Designing a nanobody against Dyadobacter alpha-amylase

The target is alpha-amylase from Dyadobacter: MDKTTNSTWPQADIKLTIREFLKVYQKNPLAMAKLQSLIESQPALKEGSHHWRPTSEDGREFTLQRPHTDNLPYILAWSQILDDREVLCAINLDQRKQAALYVTIDQAMYAQDEKLYRFLGPGQIPAELNIEDRNGKSVRLTIPPNTLVIYGKRSMLL

The starting nanobody, numbered sequentially along its chain: EVQLVESGGGLVQAGGSLRLSCAASGFDIELAITYWYRQAPGKEREWVAAIFGEGFTNYADSVKGRFTISRDNSKNTVYLQMNSLKPEDTAVYYCNVFDLFSPSPKGNYWGQGTQVTVSS

A model of the two together, with the target as the first chain:
């Protein structure tokens, strides 16, 4: 039996429910403070429309995954859009395995050579993401286990 | 169905205190971020306080030291204790609950508001 954290679930590759993820995430005071501060500074997170985003491991075949109690995927990705402002969010519900995958973003609101910037996430994931022409427009996210990541335009940072 | 019901508003003299309540049903406030906002006549709605996580809080500068937000998870209710009230605190106070992972299309719920009037 390998080392365990203060987490209450088994060490196996068990997928968390969203409720279980939130309970674990809420116990991290630094992460919660950063999230709350981000929500205050980014109106799209609270007042934007919610859009589930297709994902792809190989950048060619994209699938749309949404939460369902019986078939919750390991990775959920969605955008919050307010006017012409998009905030891209993703969670990795895998307790052990990091994910790297393509996630679609809005097809119309980005200029050529525009990038997305990390608003929330651990320092070892990319601070900047190139926007690629895959299934319209997409970015390649790196999402550590049990982690929420949030990205958006530089112009939305202040 | 999610419902938020604010209560505890009223008329109070400057320097007085009020305690607002926001009772939630159809949603678990322990897993959400809860805000108090207020809107004075003719003004835009402004943020007042937030409670999130395991009881972390944040406040607008105009109310720091006078207002305290708290949460009772067993009653699914958030409170705003307002002390040292001033006439400029006069407003309709709104409870707002935000669930980043809401199964509905929008995880942003608003109550109907409760009036607070502070006379001098």
């Amino acid at each position: 039996m390998d080392k365990t954290t203060n987490s209450t679930w088994p060490q196996a590759d068990i997928k968390l429910t969203i409720r279980e993820f939130l309970k674990v995430y809420q116990k991290n005071p630094l992460a919660m403070a950063k999230l709350q501060s981000l929500i205050e500074s980014q109106p799209a997170l609270k007042e934007g429309s919610h859009h589930w985003r297709p994902t792809s491991e190989d950048g060619r075949e994209f699938t749309l995954q949404r939460p369902h109690t019986d078939n919750l995927p390991y990775i959920l990705a969605w955008s919050q859009i307010l006017d012409d402002r998009e905030v891209l969010c993703a969670i990795n519900l895998d307790q052990r395995k990091q994910a790297a995958l393509y996630v679609t973003i809005d097809q119309a609101m980005y200029a050529q050579d525009e990038k997305l910037y990390r608003f929330l996430g651990p320092g070892q994931i990319p601070a900047e993401l190139n926007i690629e022409d895959r299934n319209g427009k997409s970015v390649r996210l790196t999402i550590p286990p049990n982690t929420l990541v949030i990205y958006g335009k530089r112009s939305m940072l202040l | 169905e999610v419902q938020l019901v604010e209560s505890g508003g009223g008329l109070v003299q400057a320097g007085g205190s009020l305690r607002l309540s926001c009772a939630a049903s159809g949603f678990d406030i322990e897993l959400a971020i809860t805000y108090w906002y207020r809107q004075a006549p003719g003004k835009e709605r402004e943020w007042v306080a937030a409670i999130f996580g395991e009881g972390f809080t944040n406040y607008a500068d105009s109310v720091k030291g006078r207002f305290t937000i708290s949460r009772d998870n067993s009653k699914n209710t958030v409170y705003l204790q307002m002390n040292s009230l001033k006439p400029e605190d006069t407003a309709v106070y709104y409870c707002n609950v935000f669930d980043l992972f809401s199964p509905s299309p929008k995880g942003n719920y608003w109550g109907q508001g409760t009036q607070v009037t502070v006379s001098s």

All structures and outcomes here are computed predictions, plausible but not verified by measurement.

1. The first step makes two replacements in the binder, L31A and F56I. Leu31 in CDR1 rests against target Arg19 and Leu22, and Phe56 in CDR2 against target Pro29 and Met32. Predicted binding is far weaker, so the starting design remains the incumbent. The variant has no reliable placement on the target, perhaps because shrinking both side chains removes too much nonpolar contact.

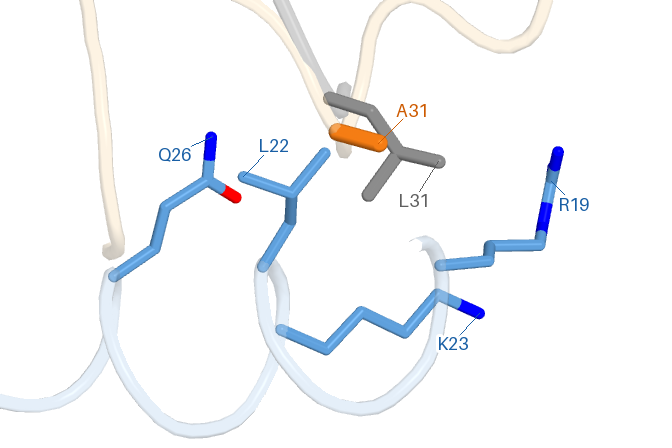
L31A near target Arg19 and Leu22, with the old side chain gray, the new one orange and target residues blue. Dashes in these pictures mark polar contacts in a single prediction; the text counts only contacts that most of the models share.

2. F98W enlarges a CDR3 ring that lies against target Ile39, Leu45 and Lys46. The variant scores below the incumbent and is dropped. Tryptophan keeps those neighbors and adds a hydrogen bond to the Leu45 backbone, so the contacts do not explain the loss.

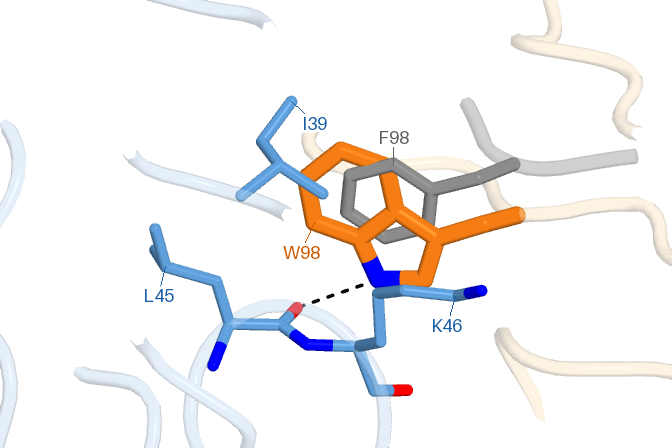
F98W beside target Ile39, Leu45 and Lys46.

3. D28E lengthens the CDR1 residue that forms a salt bridge with target Arg19, while F98Y adds a hydroxyl to the ring on target Ile39, Leu45 and Lys46. Predicted affinity is about the same, and the incumbent stays. The salt bridge and packing survive, and Tyr98 hydrogen-bonds to the Leu45 backbone. That bond may merely repay the cost of taking polar groups out of water.

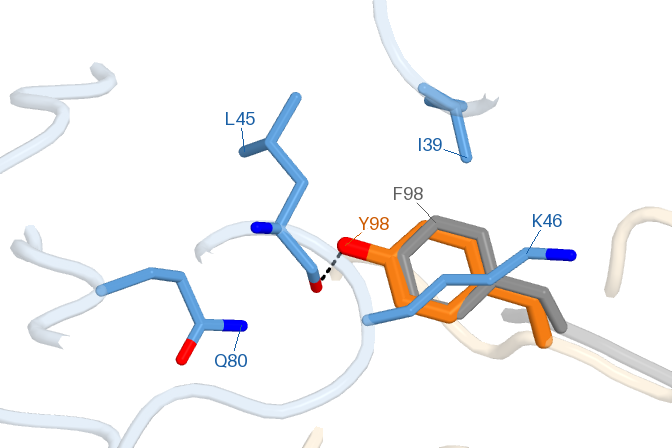
F98Y with target Ile39, Leu45, Lys46 and Gln80.

4. F52Q changes a CDR2 ring touching target Met32, and N96D changes a CDR3 amide hydrogen-bonded to target Lys46. The modelled interaction gets much weaker, and neither is kept. No dependable pose emerges. Glutamine may suit the nonpolar methionine poorly, or aspartate may be costly to bury even near a lysine.

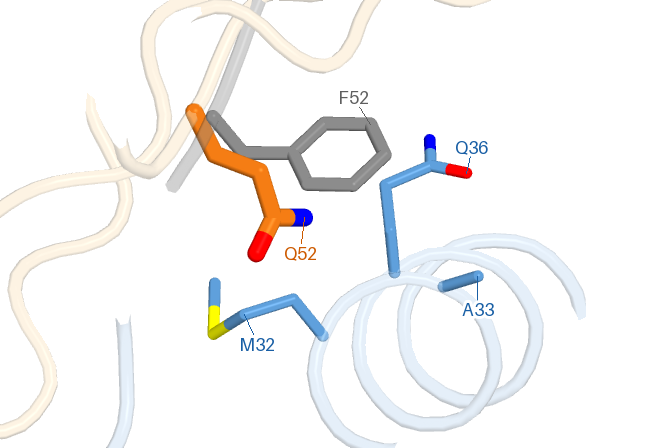
F52Q, laid onto the earlier design's pose, near target Met32, Ala33 and Gln36.

5. L100K and F101L alter neighbors in CDR3. Leu100 touches target Trp78, while Phe101 reaches target Ile18, Leu22, Trp78 and Ile91. The pair scores far below the incumbent and is discarded. Its contacts are uncertain, but a new charge and a smaller side chain would plausibly fit this hydrophobic patch badly.

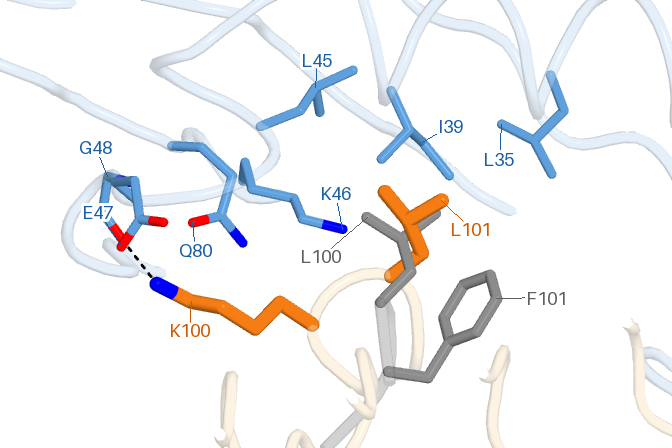
F101L and L100K, with target Leu35, Ile39, Leu45 and Lys46.

6. Next come L100Y and N108E, both in CDR3. Leu100 meets target Trp78, and Asn108 lies along target Lys46, hydrogen-bonding to its backbone. Predicted affinity is much lower, so the incumbent stands. The variant cannot be placed with confidence. Burying either the tyrosine hydroxyl or the glutamate charge could be responsible.

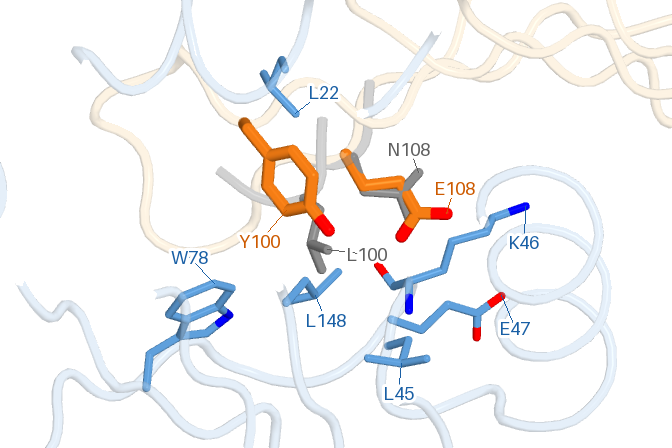
L100Y and N108E, laid onto the earlier design's pose, with target Lys46, Glu47 and Trp78.

7. F52I exchanges the binder's ring on target Met32 for a branched aliphatic side chain. Predicted binding is essentially unchanged, and the incumbent keeps Phe52. Isoleucine still touches Met32, although binder Phe101 loses target Ile18. This suggests that nonpolar bulk is enough at position 52, with or without a ring.

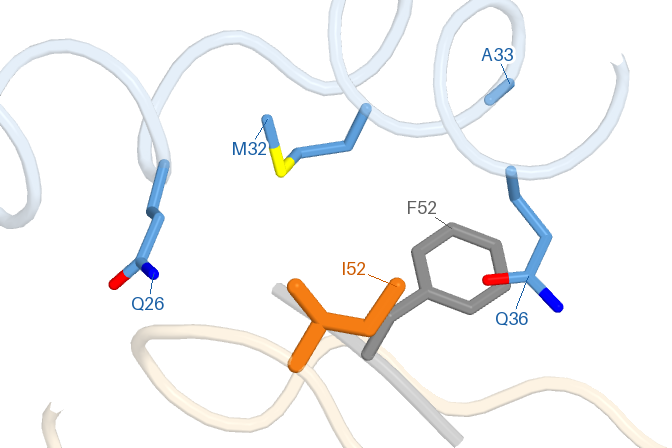
F52I near target Gln26, Met32, Ala33 and Gln36.

8. E30D and I33F both fall in CDR1, where Glu30 only grazes target Lys23 and Gln26, and Ile33 hardly reaches target Ile39. Predicted binding is stronger, and this variant becomes the incumbent. Phe33 settles against target Met32, Leu35, Gln36 and Ile39, and binder Phe56 also gains Gln36, while Asp30 stays peripheral. The ring's broad cover of this helical surface is the likelier cause, though the replacements are not tested separately.

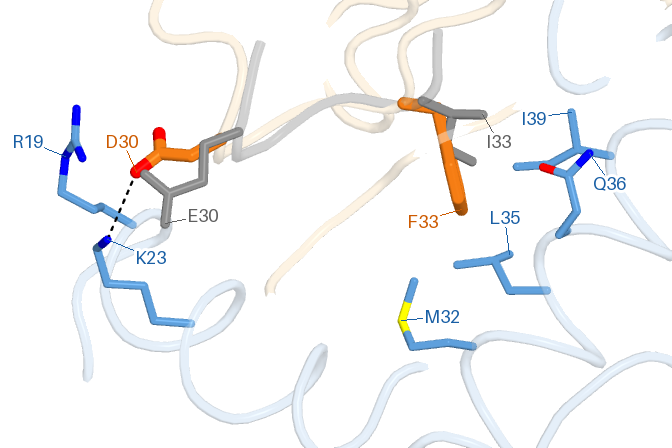
I33F and E30D with target Arg19, Met32, Leu35, Gln36 and Ile39.

9. F33G removes the ring lying on target Met32, Leu35, Gln36 and Ile39. With it comes L100Q, at a leucine that now just brushes target Trp78 and Leu148. The modelled interaction gets far weaker, and both are rejected. No trustworthy pose is found. Glycine probably leaves a gap and loosens CDR1, while glutamine brings a polar group toward nonpolar residues.

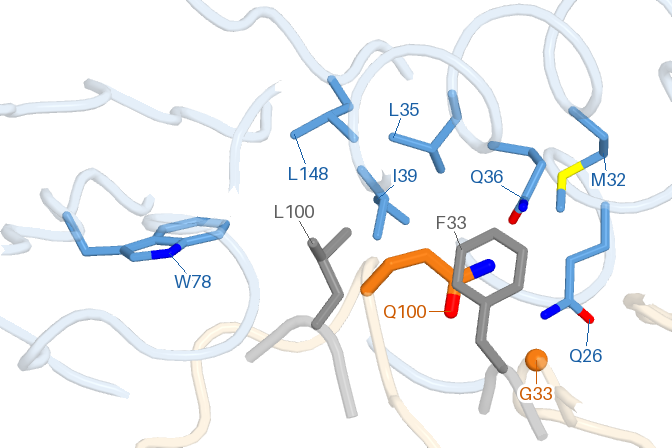
L100Q and F33G with target Met32, Leu35, Ile39, Trp78 and Leu148.

10. F33L and F56I make two binder rings aliphatic. Phe33 covers target Met32, Leu35, Gln36 and Ile39, and Phe56 covers target Met32, Ala33 and Gln36. Predicted affinity is lower, so both rings stay. Leu33 retains only Ile39, and Ile56 sits on target Pro29 and Met32. The smaller side chains appear to span the helix less fully.

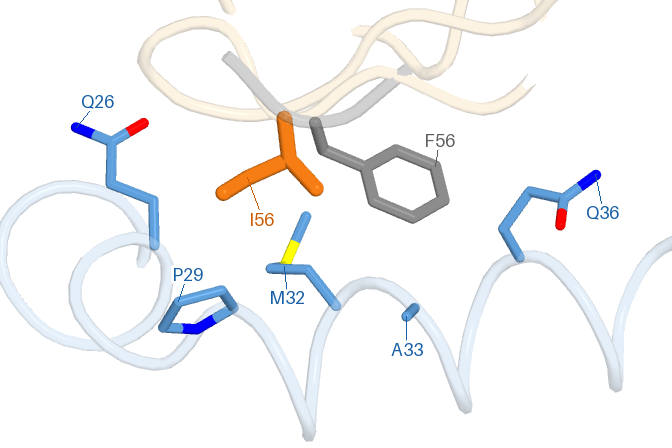
F56I beside target Pro29, Met32, Ala33 and Gln36.

11. This step combines F52S and N108Q. Phe52 currently contacts target Gln26 and Met32, and Asn108 holds target Lys46 through packing and a hydrogen bond to its backbone. The result scores below the incumbent and is set aside. Gln108 preserves both interactions, but Ser52 scarcely reaches its neighbors, and binder Phe56 trades target Gln36 for Pro29. Lost nonpolar bulk at position 52 seems the more likely reason.

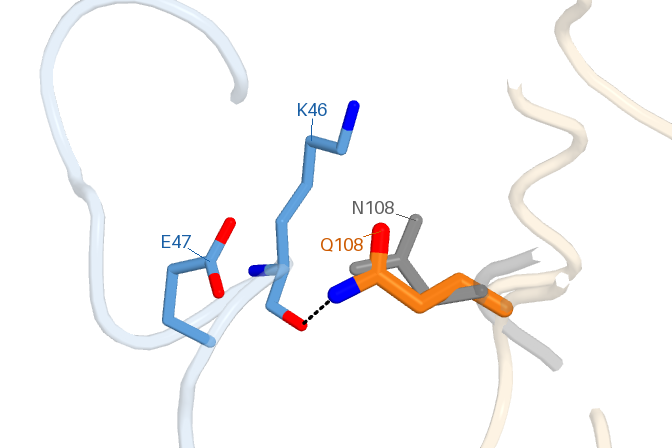
N108Q beside target Lys46 and Glu47.

12. L100F puts a ring where the binder's leucine only skims target Trp78 and Leu148. The modelled interaction gets stronger, giving a new incumbent. Phe100 nestles among target Leu35, Ile39, Trp78, Cys89, Leu148 and Ile150. Binder Tyr37, Trp47 and Pro103 gain target Glu40, Gln36 and Trp52 respectively, while Phe101 gives up Trp78. Here a single replacement earns the credit. It probably fills a hydrophobic pocket that leucine underfills, without the polar groups of lysine, glutamine or tyrosine.

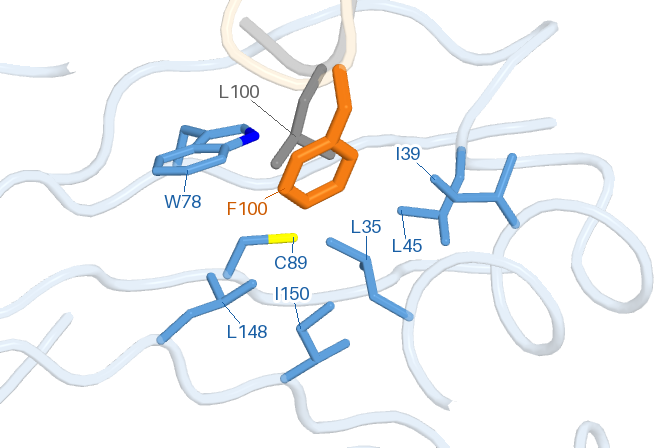
L100F among target Leu35, Ile39, Trp78, Cys89, Leu148 and Ile150.

13. Y35R replaces a CDR1 tyrosine resting on target Gln36, and F56R replaces the ring on target Met32, Ala33 and Gln36. Predicted binding is much weaker, and neither carries forward. Arg35 forms a salt bridge with target Glu40, while Arg56 touches target Pro29 and Met32 and hydrogen-bonds to the Pro29 backbone. In the binder's framework, however, Tyr37 loses target Glu40 and Lys46, and Trp47 loses Gln36. The new polar interactions apparently cannot make up for those they displace.

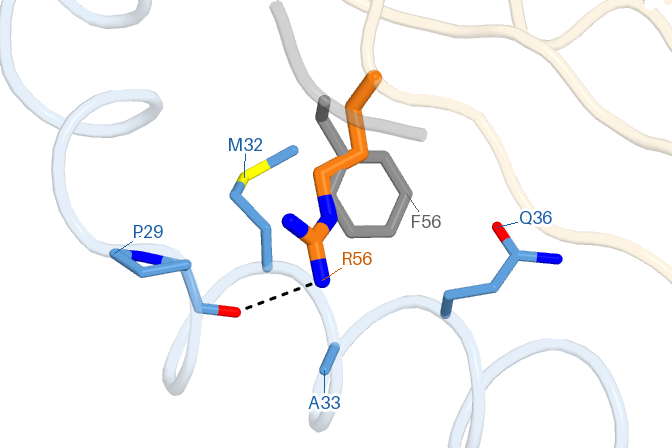
F56R near target Pro29, Met32, Ala33 and Gln36.

14. L31Y and Y35S reshape CDR1, where Leu31 now leans on target Lys15 and Arg19, and Tyr35 on target Gln36. Predicted affinity is higher, and both join the incumbent. Tyr31 lies against target Arg19 and Leu22, whereas Ser35 makes no lasting contact. Binder Asp28 regains its salt bridge with Arg19, Phe52 picks up target Gln26, and Phe101 exchanges target Ile18 for Leu148. The benefit could come from the ring at 31, the room freed at 35, or both.

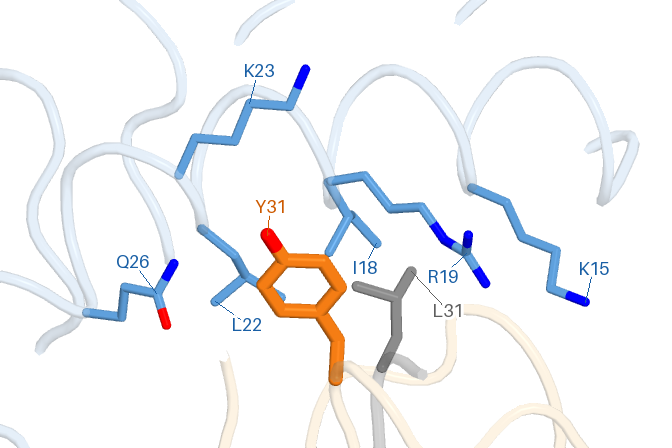
L31Y with target Lys15, Arg19 and Leu22.

15. Y31F removes the hydroxyl from the ring on target Arg19 and Leu22, and P103S replaces a CDR3 proline touching target Ile18. This variant scores below the incumbent, which is retained. Phe31 keeps the same partners, and Ser103 hydrogen-bonds to target Gln11 and touches Trp52. Elsewhere, binder Glu54 and Lys106 lose their packing against target Gln26 and Trp78 respectively. Proline may help hold the loop in shape, though the missing hydroxyl could also matter.

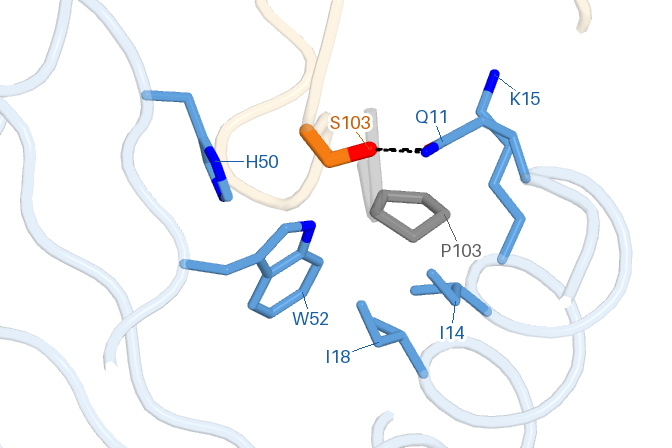
P103S near target Gln11, Ile18 and Trp52.

16. G53T adds a side chain at a CDR2 glycine in faint contact with target Gln26. F101L replaces the ring surrounded by target Phe21, Leu22, Leu35, Ile91 and Leu148. Predicted binding is far weaker, and the incumbent holds. The pose shifts, with Thr53 hydrogen-bonding to Gln26 and Leu101 meeting target Ile18, Leu22 and Trp78. Binder Asp99 and Ser102 gain polar contacts with target Lys15, but Asp28 loses its salt bridge, and Tyr31 and Lys106 leave target Leu22 and Trp78 respectively. Leucine may be too small to anchor CDR3, or threonine may push the binder aside.

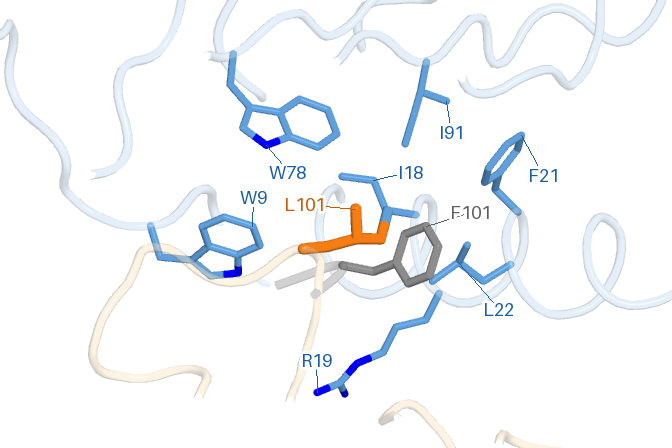
F101L with target Ile18, Phe21, Leu22, Trp78 and Ile91.

The best design overall comes from step 14 and carries E30D, L31Y, I33F, Y35S and L100F. Its predicted binding is far stronger than the starting design's, and its interface is modelled with confidence.

Its sequence is: EVQLVESGGGLVQAGGSLRLSCAASGFDIDYAFTSWYRQAPGKEREWVAAIFGEGFTNYADSVKGRFTISRDNSKNTVYLQMNSLKPEDTAVYYCNVFDFFSPSPKGNYWGQGTQVTVSS

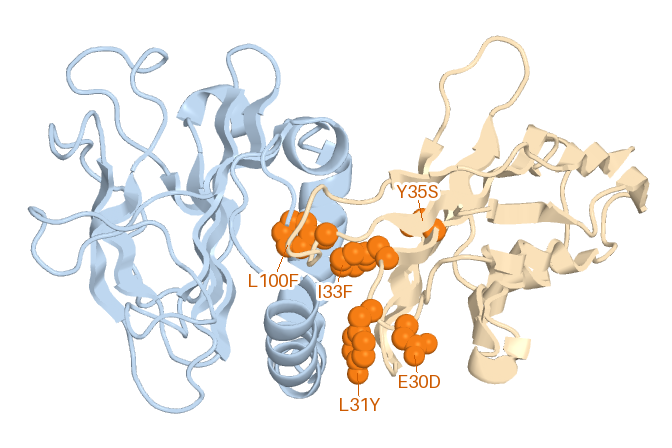
The final complex, with the target pale blue, the binder pale orange and side chains that differ from the start as orange spheres.

Against this target, the predictions favor a core of large nonpolar rings. Binder Phe100, the most directly supported choice, occupies the pocket lined by target Leu35, Ile39, Trp78, Cys89 and Leu148, with Phe101 alongside. Binder Phe33 and Phe56 cover the helical surface around target Met32 and Gln36. Position 52 accepts phenylalanine or isoleucine, and position 98 appears to accept phenylalanine or tyrosine, while tryptophan lowers predicted affinity.

Around that core, the favored binder pairs Asp28 with target Arg19, Asn58 with target Gln36, and Tyr37 and Asn96 with target Lys46. It also combines Tyr31 with a small Ser35 and keeps Pro103. The predictions discourage shrinking the rings at 33, 56 and 101, or placing polar or charged side chains at 52, 56 and 100, although that evidence comes from paired replacements. They also give little reason to chase extra hydrogen bonds or salt bridges at the expense of hydrophobic packing.